Side-chain swaps in an antibody Fv directed at a glutaredoxin

The target is a glutaredoxin, a small thiol-disulfide redox protein, from the Cyanobacteriota/Melainabacteria group.

Target sequence: MIELFMLDYCGYCQKVMEYLNIHKIPYKKIDISDKANEEALIRIGGKRQVPFIVDKEHGIEMYESKVIIEYLKTLK

Starting Fv: VH: QVQLVESGGGLIQPGGSLRLSCAVSGFSLSNVAMTWVRQAPGKGLEWVSVIFITGNKFYADSVVGRFTISRDNSKNTLYLQMNSLRAEDTAVYYCASVSEDLLYYLALSYWGQGTLVTVSS VL: DIQMTQSPSTLSASVGDRVTITCRASQSVNDYLAWYQQKPGKAPKLLIYDTDKLQSGVPSRFSGSGSGTEFTLTISSLQPDDFATYYCQQPGYPPFWTFGQGTKVDIK

Numbering is sequential along each chain, and antibody residues are marked VH or VL. The site on the target comprises the Asp8-Tyr9-Cys10 loop, the helix that follows from Gly11, and a neighbouring stretch from Glu64 onward. In the starting model, CDR-L3 covers the loop, CDR-H2 lies along target Gln14 and Glu18, CDR-H3 spans both helices, and CDR-L1 meets target Tyr12 and Glu64. All structures and binding effects described here are predicted by computation, and none has been measured.

Each mutant is built on and compared with the best design so far, called the parent.

1. VH Phe52Trp enlarges a CDR-H2 ring that rests on target Gly11 and Gln14. The swap is predicted to improve binding greatly, and this mutant becomes the parent. The tryptophan keeps those contacts and reaches target Lys15, while the VH Tyr59 backbone gains a hydrogen bond to target Tyr9. The broader indole probably covers more of the helix surface that glycine leaves open.

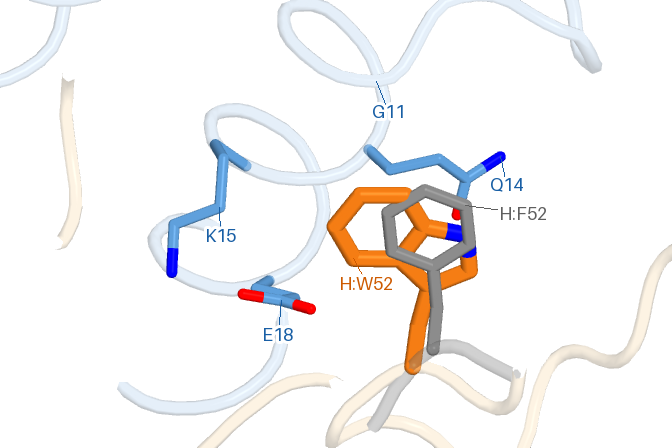
VH Phe52Trp, with the old side chain in gray, the new one in orange, and target Gly11, Gln14, Lys15 and Glu18 in blue. Throughout, dashed lines are the polar contacts of just the one model drawn; some don't hold up in repeat predictions, and the text doesn't count them.

2. VL Asn30His + Pro95Ile + Phe96Thr replaces two marginal interface residues and a phenylalanine seated against target Tyr9, Cys10, Gly11 and Gln14. The modelled interaction gets much weaker, and the complex cannot be placed reliably. Losing the ring is a plausible cause, though no swap is tested alone.

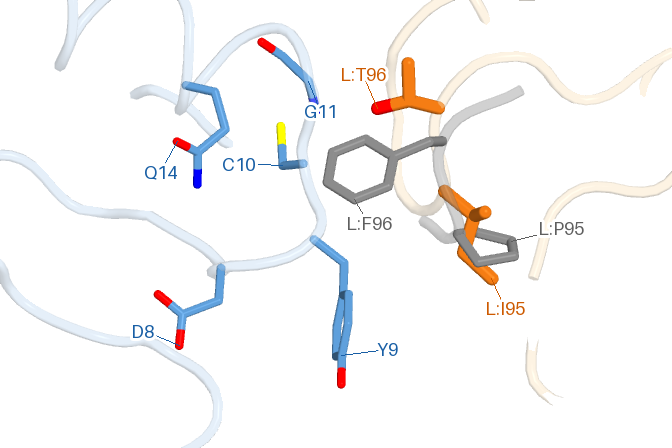
VL Pro95Ile + Phe96Thr beside target Asp8 through Gly11 and Gln14.

3. VH Ile53Val + Asn56Ser shortens two CDR-H2 residues. The isoleucine meets target Glu18 through packing and a backbone hydrogen bond, and the asparagine hydrogen-bonds to target Gln14. The pair is predicted to be deleterious. Valine retains only the packing, and serine just grazes Gln14. VH Thr54 gains a bond to Gln14 and VL Asp50 a salt bridge to target Lys66, apparently too little to offset these losses and reduced packing elsewhere in CDR-H2.

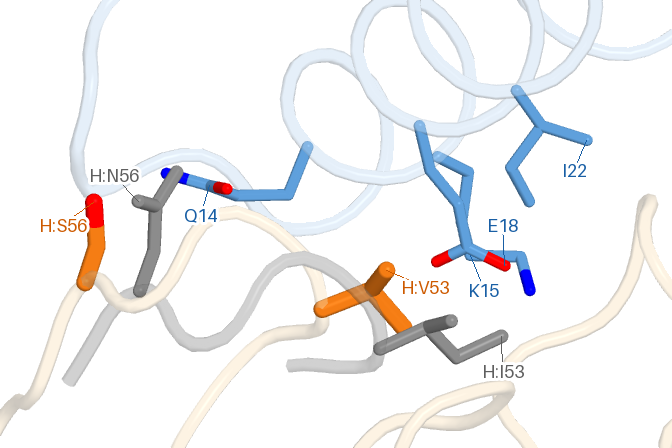
VH Ile53Val + Asn56Ser with target Gln14, Lys15, Glu18 and Ile22.

4. VH Ile53Val + VL Phe96Pro alters the contact with target Glu18 and the ring lying on target Tyr9 through Gly11. It is predicted to impair binding severely, with no dependable model of the complex. Proline offers less surface than phenylalanine and may also distort CDR-L3.

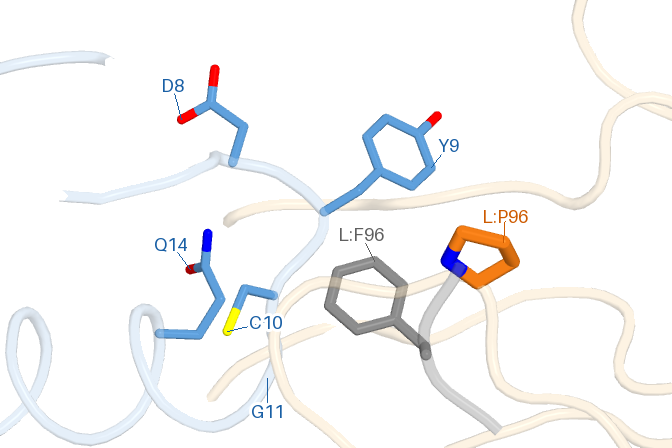
VL Phe96Pro, overlaid on the parent's pose, near target Tyr9, Cys10 and Gly11.

5. VH Ile53Ala + VL Phe96Val puts smaller aliphatic groups at the same positions, facing target Glu18 and the Tyr9 loop. The mutant is predicted to be very harmful, and its contacts are uncertain. Hydrophobicity alone may be insufficient at VL 96, although the alanine could share the blame.

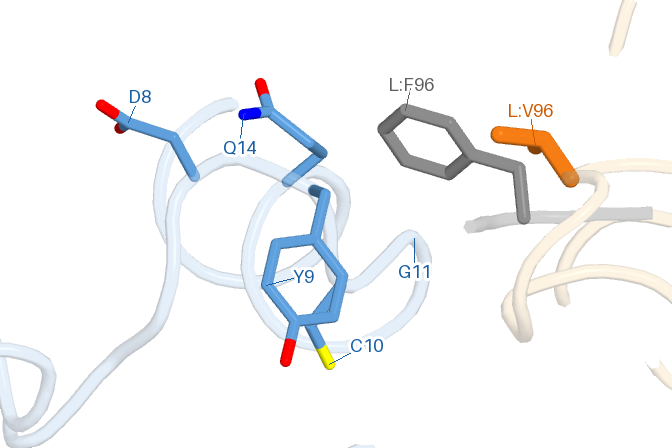
VL Phe96Val with target Tyr9, Cys10, Gly11 and Gln14.

6. VL Tyr32Met + Gly92Tyr + Phe96Ser exchanges a tyrosine that touches target Tyr12 and hydrogen-bonds to Glu64, a glycine bonded backbone to backbone with target Gly11, and the ring on the target loop. Predicted binding falls sharply, and no clear arrangement emerges. Removing the existing rings while crowding a close backbone approach could undo much of the VL interface.

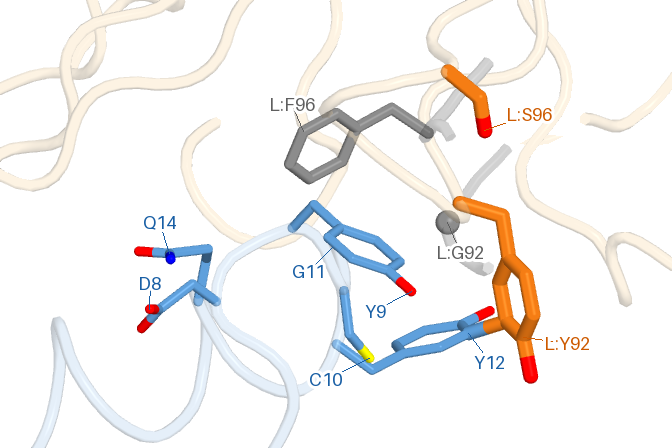
VL Gly92Tyr + Phe96Ser beside target Asp8 through Tyr12 and Gln14.

7. VH Trp52Gln + VH Asn56Ile + VL Phe96Ile changes residues that all meet target Gln14, with both rings also covering target Gly11. The combination is predicted to be strongly deleterious. The new contacts cannot be trusted, but aromatic surface is lost, and isoleucine cannot reproduce the asparagine's side-chain hydrogen bond.

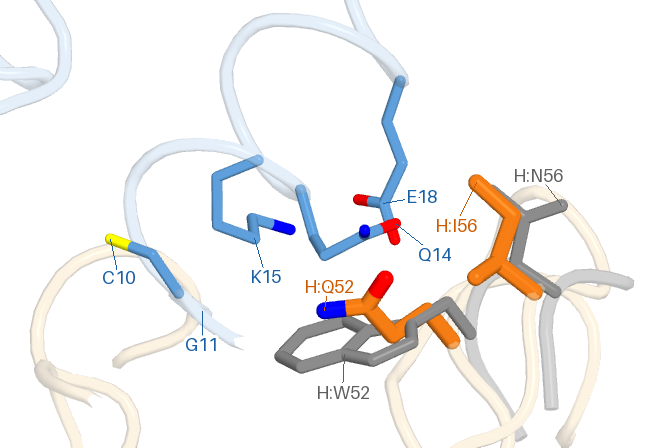
VH Trp52Gln + Asn56Ile, overlaid on the parent's pose, with target Gly11, Gln14, Lys15 and Glu18.

8. VH Trp52Tyr + VL Tyr32Met + VL Phe96Ser replaces the rings surrounding target Gly11 and Tyr12. The modelled interaction becomes far weaker and has no settled geometry. Keeping an aromatic residue at VH 52 is evidently not enough alongside these VL swaps.

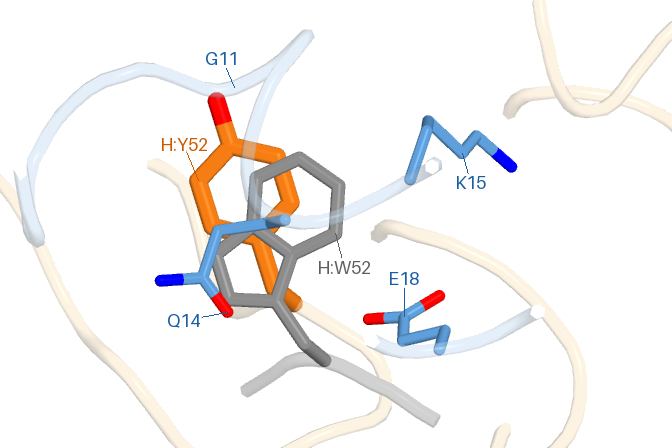
VH Trp52Tyr facing target Gly11, Gln14, Lys15 and Glu18.

9. VL Asn30Leu + Gly92Leu replaces an asparagine that skims target Gln49 and Glu64 and the glycine bonded to target Gly11. It is predicted to impair binding greatly, leaving the complex ill-defined. Since VL Phe96 is intact here, crowding at VL 92 is a reasonable suspect.

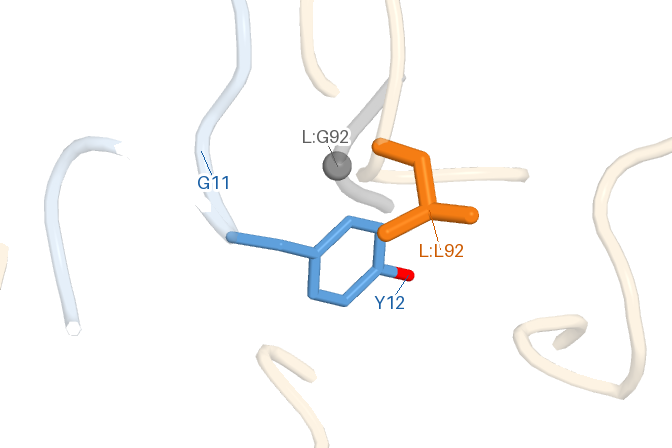
VL Gly92Leu, overlaid on the parent's pose, next to target Gly11 and Tyr12.

10. VH Ile53Val + VH Val98Thr + VL Pro91Glu changes the isoleucine on target Glu18, a valine with no lasting target contact, and a proline that brushes target Tyr12. The mutant is predicted to be beneficial, and all three swaps pass into the parent. VL Glu91 hydrogen-bonds to Tyr12 through both side chain and backbone, a likely source of the gain. VH Val53 still rests on Glu18, and VH Thr98 makes no steady contact. Nearby, VH Asn31 reaches target Ile22, and VH Thr54 moves from target Glu18 to Met17 and takes over the Gln14 bond from VH Asn56. VH Trp52 loses target Lys15.

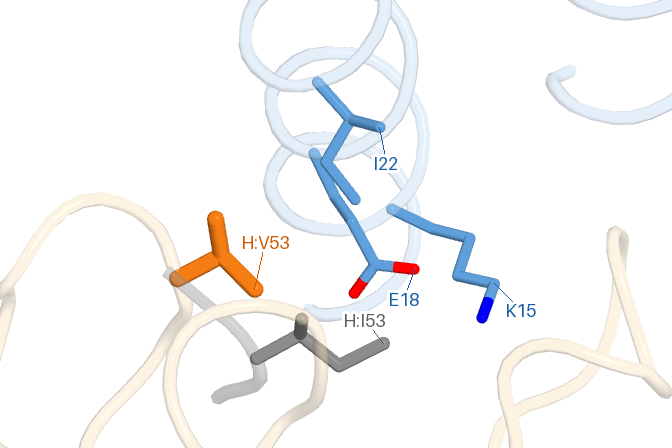
VH Ile53Val with target Lys15, Glu18 and Ile22.

11. VL Glu91Pro restores proline in place of the glutamate bonded to target Tyr12. This reversal is predicted to be highly deleterious, and the Fv has no reliable placement. Proline has neither a carboxylate nor a backbone NH, which may explain the loss. The single swap shows that glutamate matters in this parent, although earlier parents accommodate proline.

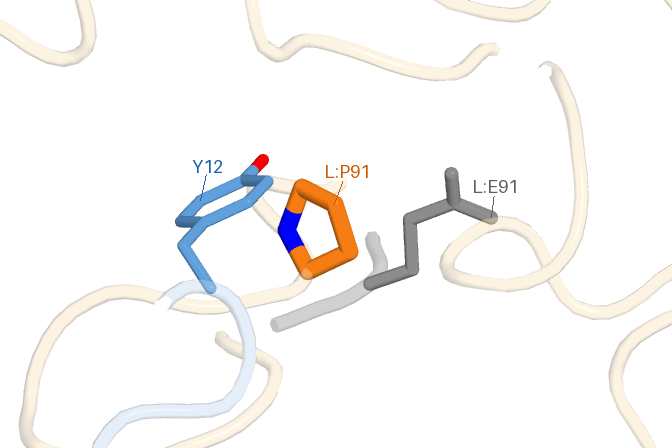
VL Glu91Pro beside target Tyr12.

12. VH Thr54Asp + VH Leu106Gly + VL Pro94Ile alters the threonine on target Gln14 and Met17, the leucine on target Gly11, Tyr12 and Lys15, and the proline on target Tyr9. The modelled interaction weakens drastically, with no interpretable contacts. Glycine probably leaves a central cavity, and aspartate may be repelled by target Glu18.

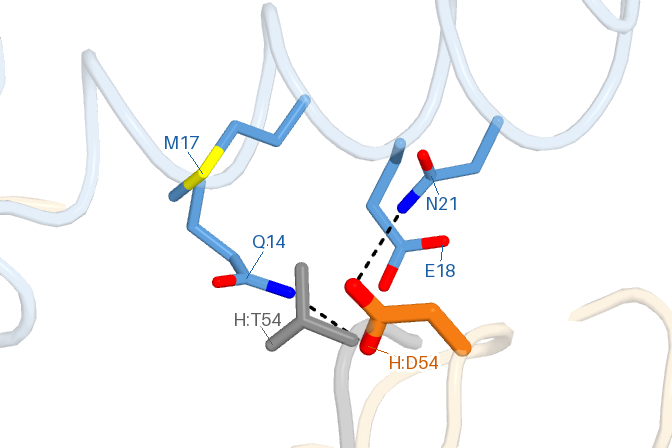
VH Thr54Asp among target Gln14, Met17, Glu18 and Asn21.

13. VH Trp52Leu + Leu102Asp replaces the indole on target Gly11 and Gln14 and a leucine in glancing contact with target Lys15. The pair is predicted to be very harmful and yields no trustworthy complex. Leucine at VH 52 may lack the flat surface this patch favors, but the comparison does not separate the swaps.

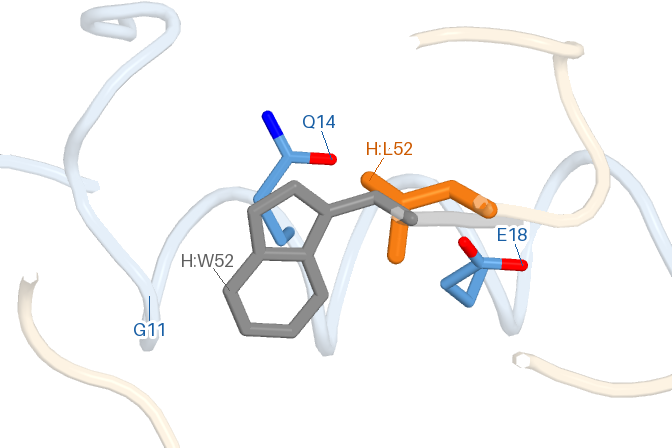
VH Trp52Leu with target Gly11, Gln14 and Glu18.

14. VH Asn56His + VL Gly92Thr changes an asparagine now hydrogen-bonded to target Asp8 and the glycine paired with target Gly11. The mutant is predicted to impair binding. Histidine keeps the Asp8 bond and adds packing, whereas threonine loses the backbone bond and only brushes target Tyr12. As in mutants 6 and 9, a side chain at VL 92 may obstruct close approach.

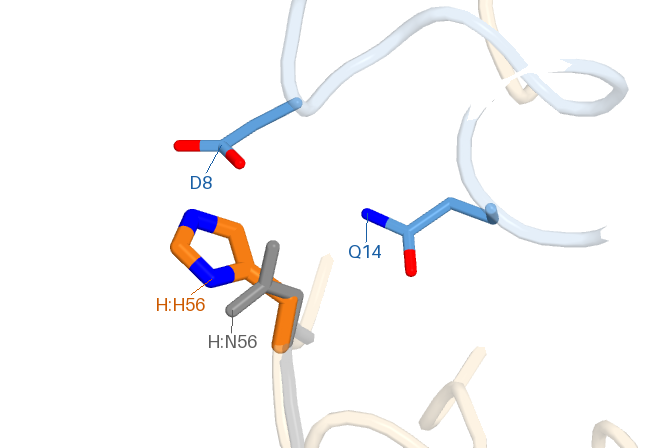
VH Asn56His near target Asp8 and Gln14.

15. VH Asn56Ser + Leu102Asp replaces the partner of target Asp8 and the leucine at the edge of target Lys15. The modelled interaction gets stronger, making this mutant the parent. Serine gives up the Asp8 bond, but the VH Asp102 backbone hydrogen-bonds to Lys15, and its negative charge may suit that lysine. Neither swap is isolated, though the result points toward VH Trp52Leu as the main liability in mutant 13.

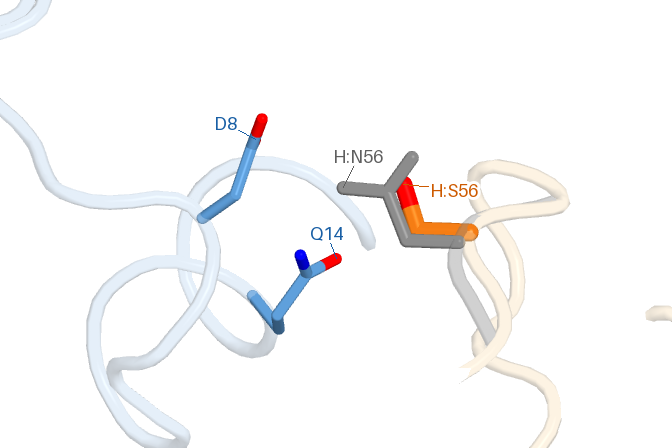
VH Asn56Ser near target Asp8 and Gln14.

16. VH Asp102Phe + Leu103Ile + Tyr105His remodels CDR-H3, where the aspartate and tyrosine backbones bond to target Lys15 and the leucine lies against target Tyr19 and Lys73. It is predicted to be harmful. Both bonds give way to faint contact, and isoleucine keeps Tyr19 but trades Lys73 for target Ile69. The side chains probably influence how the loop presents its backbone to Lys15.

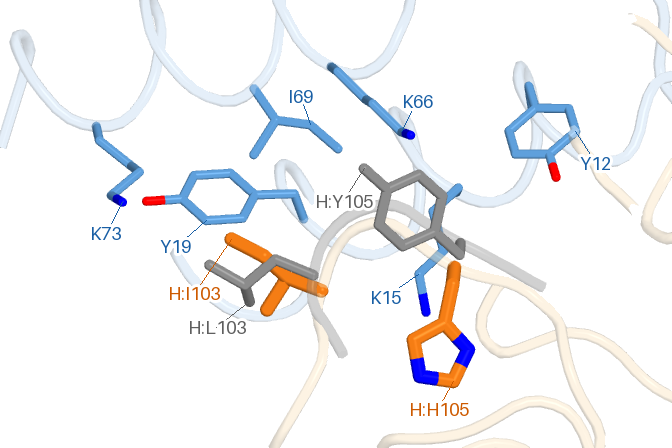
VH Leu103Ile + Tyr105His with target Lys15, Tyr19, Ile69 and Lys73.

17. VH Asn31Tyr + VH Thr54Ser + VL Glu91Asp changes the residues that meet, respectively, target Ile22, Gln14 with Met17, and Tyr12. The modelled interaction gets much weaker. Hydrogen bonds to Gln14 and Tyr12 survive, but packing against Ile22 and Met17 disappears, and VH Leu103 leaves target Lys73. Preserving polar groups seems insufficient when the surrounding fit loosens.

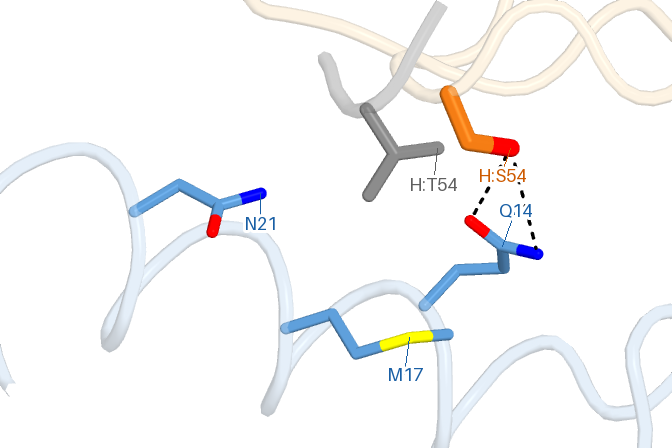
VH Thr54Ser beside target Gln14, Met17 and Asn21.

18. VH Val53Lys puts a positive charge where valine rests on target Glu18. It is predicted to be strongly deleterious. Lysine lies against target Glu18 and Ile22 without forming a salt bridge, while VH Thr54, Leu103 and Tyr104 lose packing against target Met17, Lys73 and Glu70, respectively. The long side chain may displace VH from its seat.

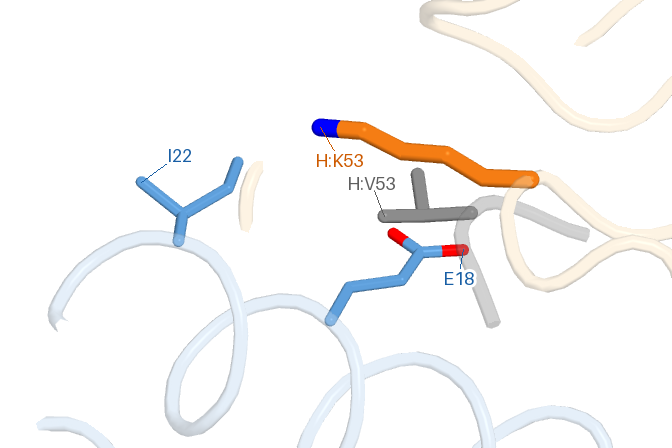
VH Val53Lys with target Glu18 and Ile22.

The best design is mutant 15, which carries VH Phe52Trp + Ile53Val + Asn56Ser + Val98Thr + Leu102Asp and VL Pro91Glu. It is predicted to bind far better than the starting Fv, with a confidently modelled interface.

Final Fv: VH: QVQLVESGGGLIQPGGSLRLSCAVSGFSLSNVAMTWVRQAPGKGLEWVSVIWVTGSKFYADSVVGRFTISRDNSKNTLYLQMNSLRAEDTAVYYCASTSEDDLYYLALSYWGQGTLVTVSS VL: DIQMTQSPSTLSASVGDRVTITCRASQSVNDYLAWYQQKPGKAPKLLIYDTDKLQSGVPSRFSGSGSGTEFTLTISSLQPDDFATYYCQQEGYPPFWTFGQGTKVDIK

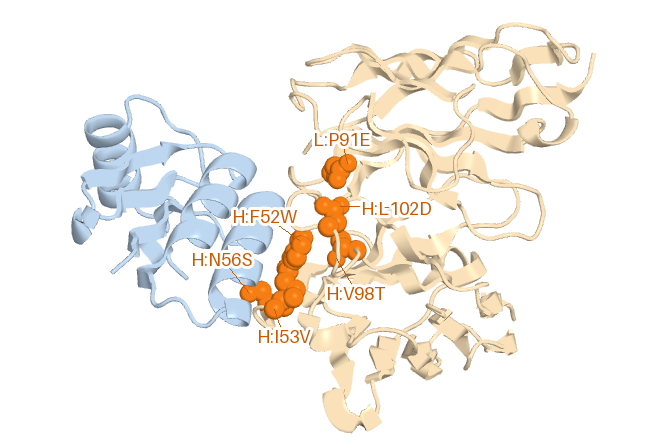
The final complex, with the target in pale blue, the Fv in pale orange, and side chains that differ from the start as orange spheres.

The predictions favor a binder that surrounds target Gly11 with broad nonpolar side chains: tryptophan at VH 52, phenylalanine at VL 96 and leucine at VH 106. Beside these, they favor glycine at VL 92 for the backbone bond to Gly11 and glutamate at VL 91 to hydrogen-bond with target Tyr12. Single swaps support VH Trp52 and VL Glu91, whereas the other choices rest on combined swaps and modelled contacts.

Farther along the helix, the models prefer a compact branched residue at VH 53 against target Glu18 and threonine at VH 54 between target Gln14 and Met17. In the favored CDR-H3, VH Asp102 and Tyr105 offer their backbones to target Lys15, VH Leu103 covers target Tyr19 and Lys73, and VH Tyr104 hydrogen-bonds to target Glu70 and Lys73.

The predictions argue against shrinking the central rings, adding a side chain at VL 92, or placing lysine at VH 53 merely because an acidic residue lies opposite.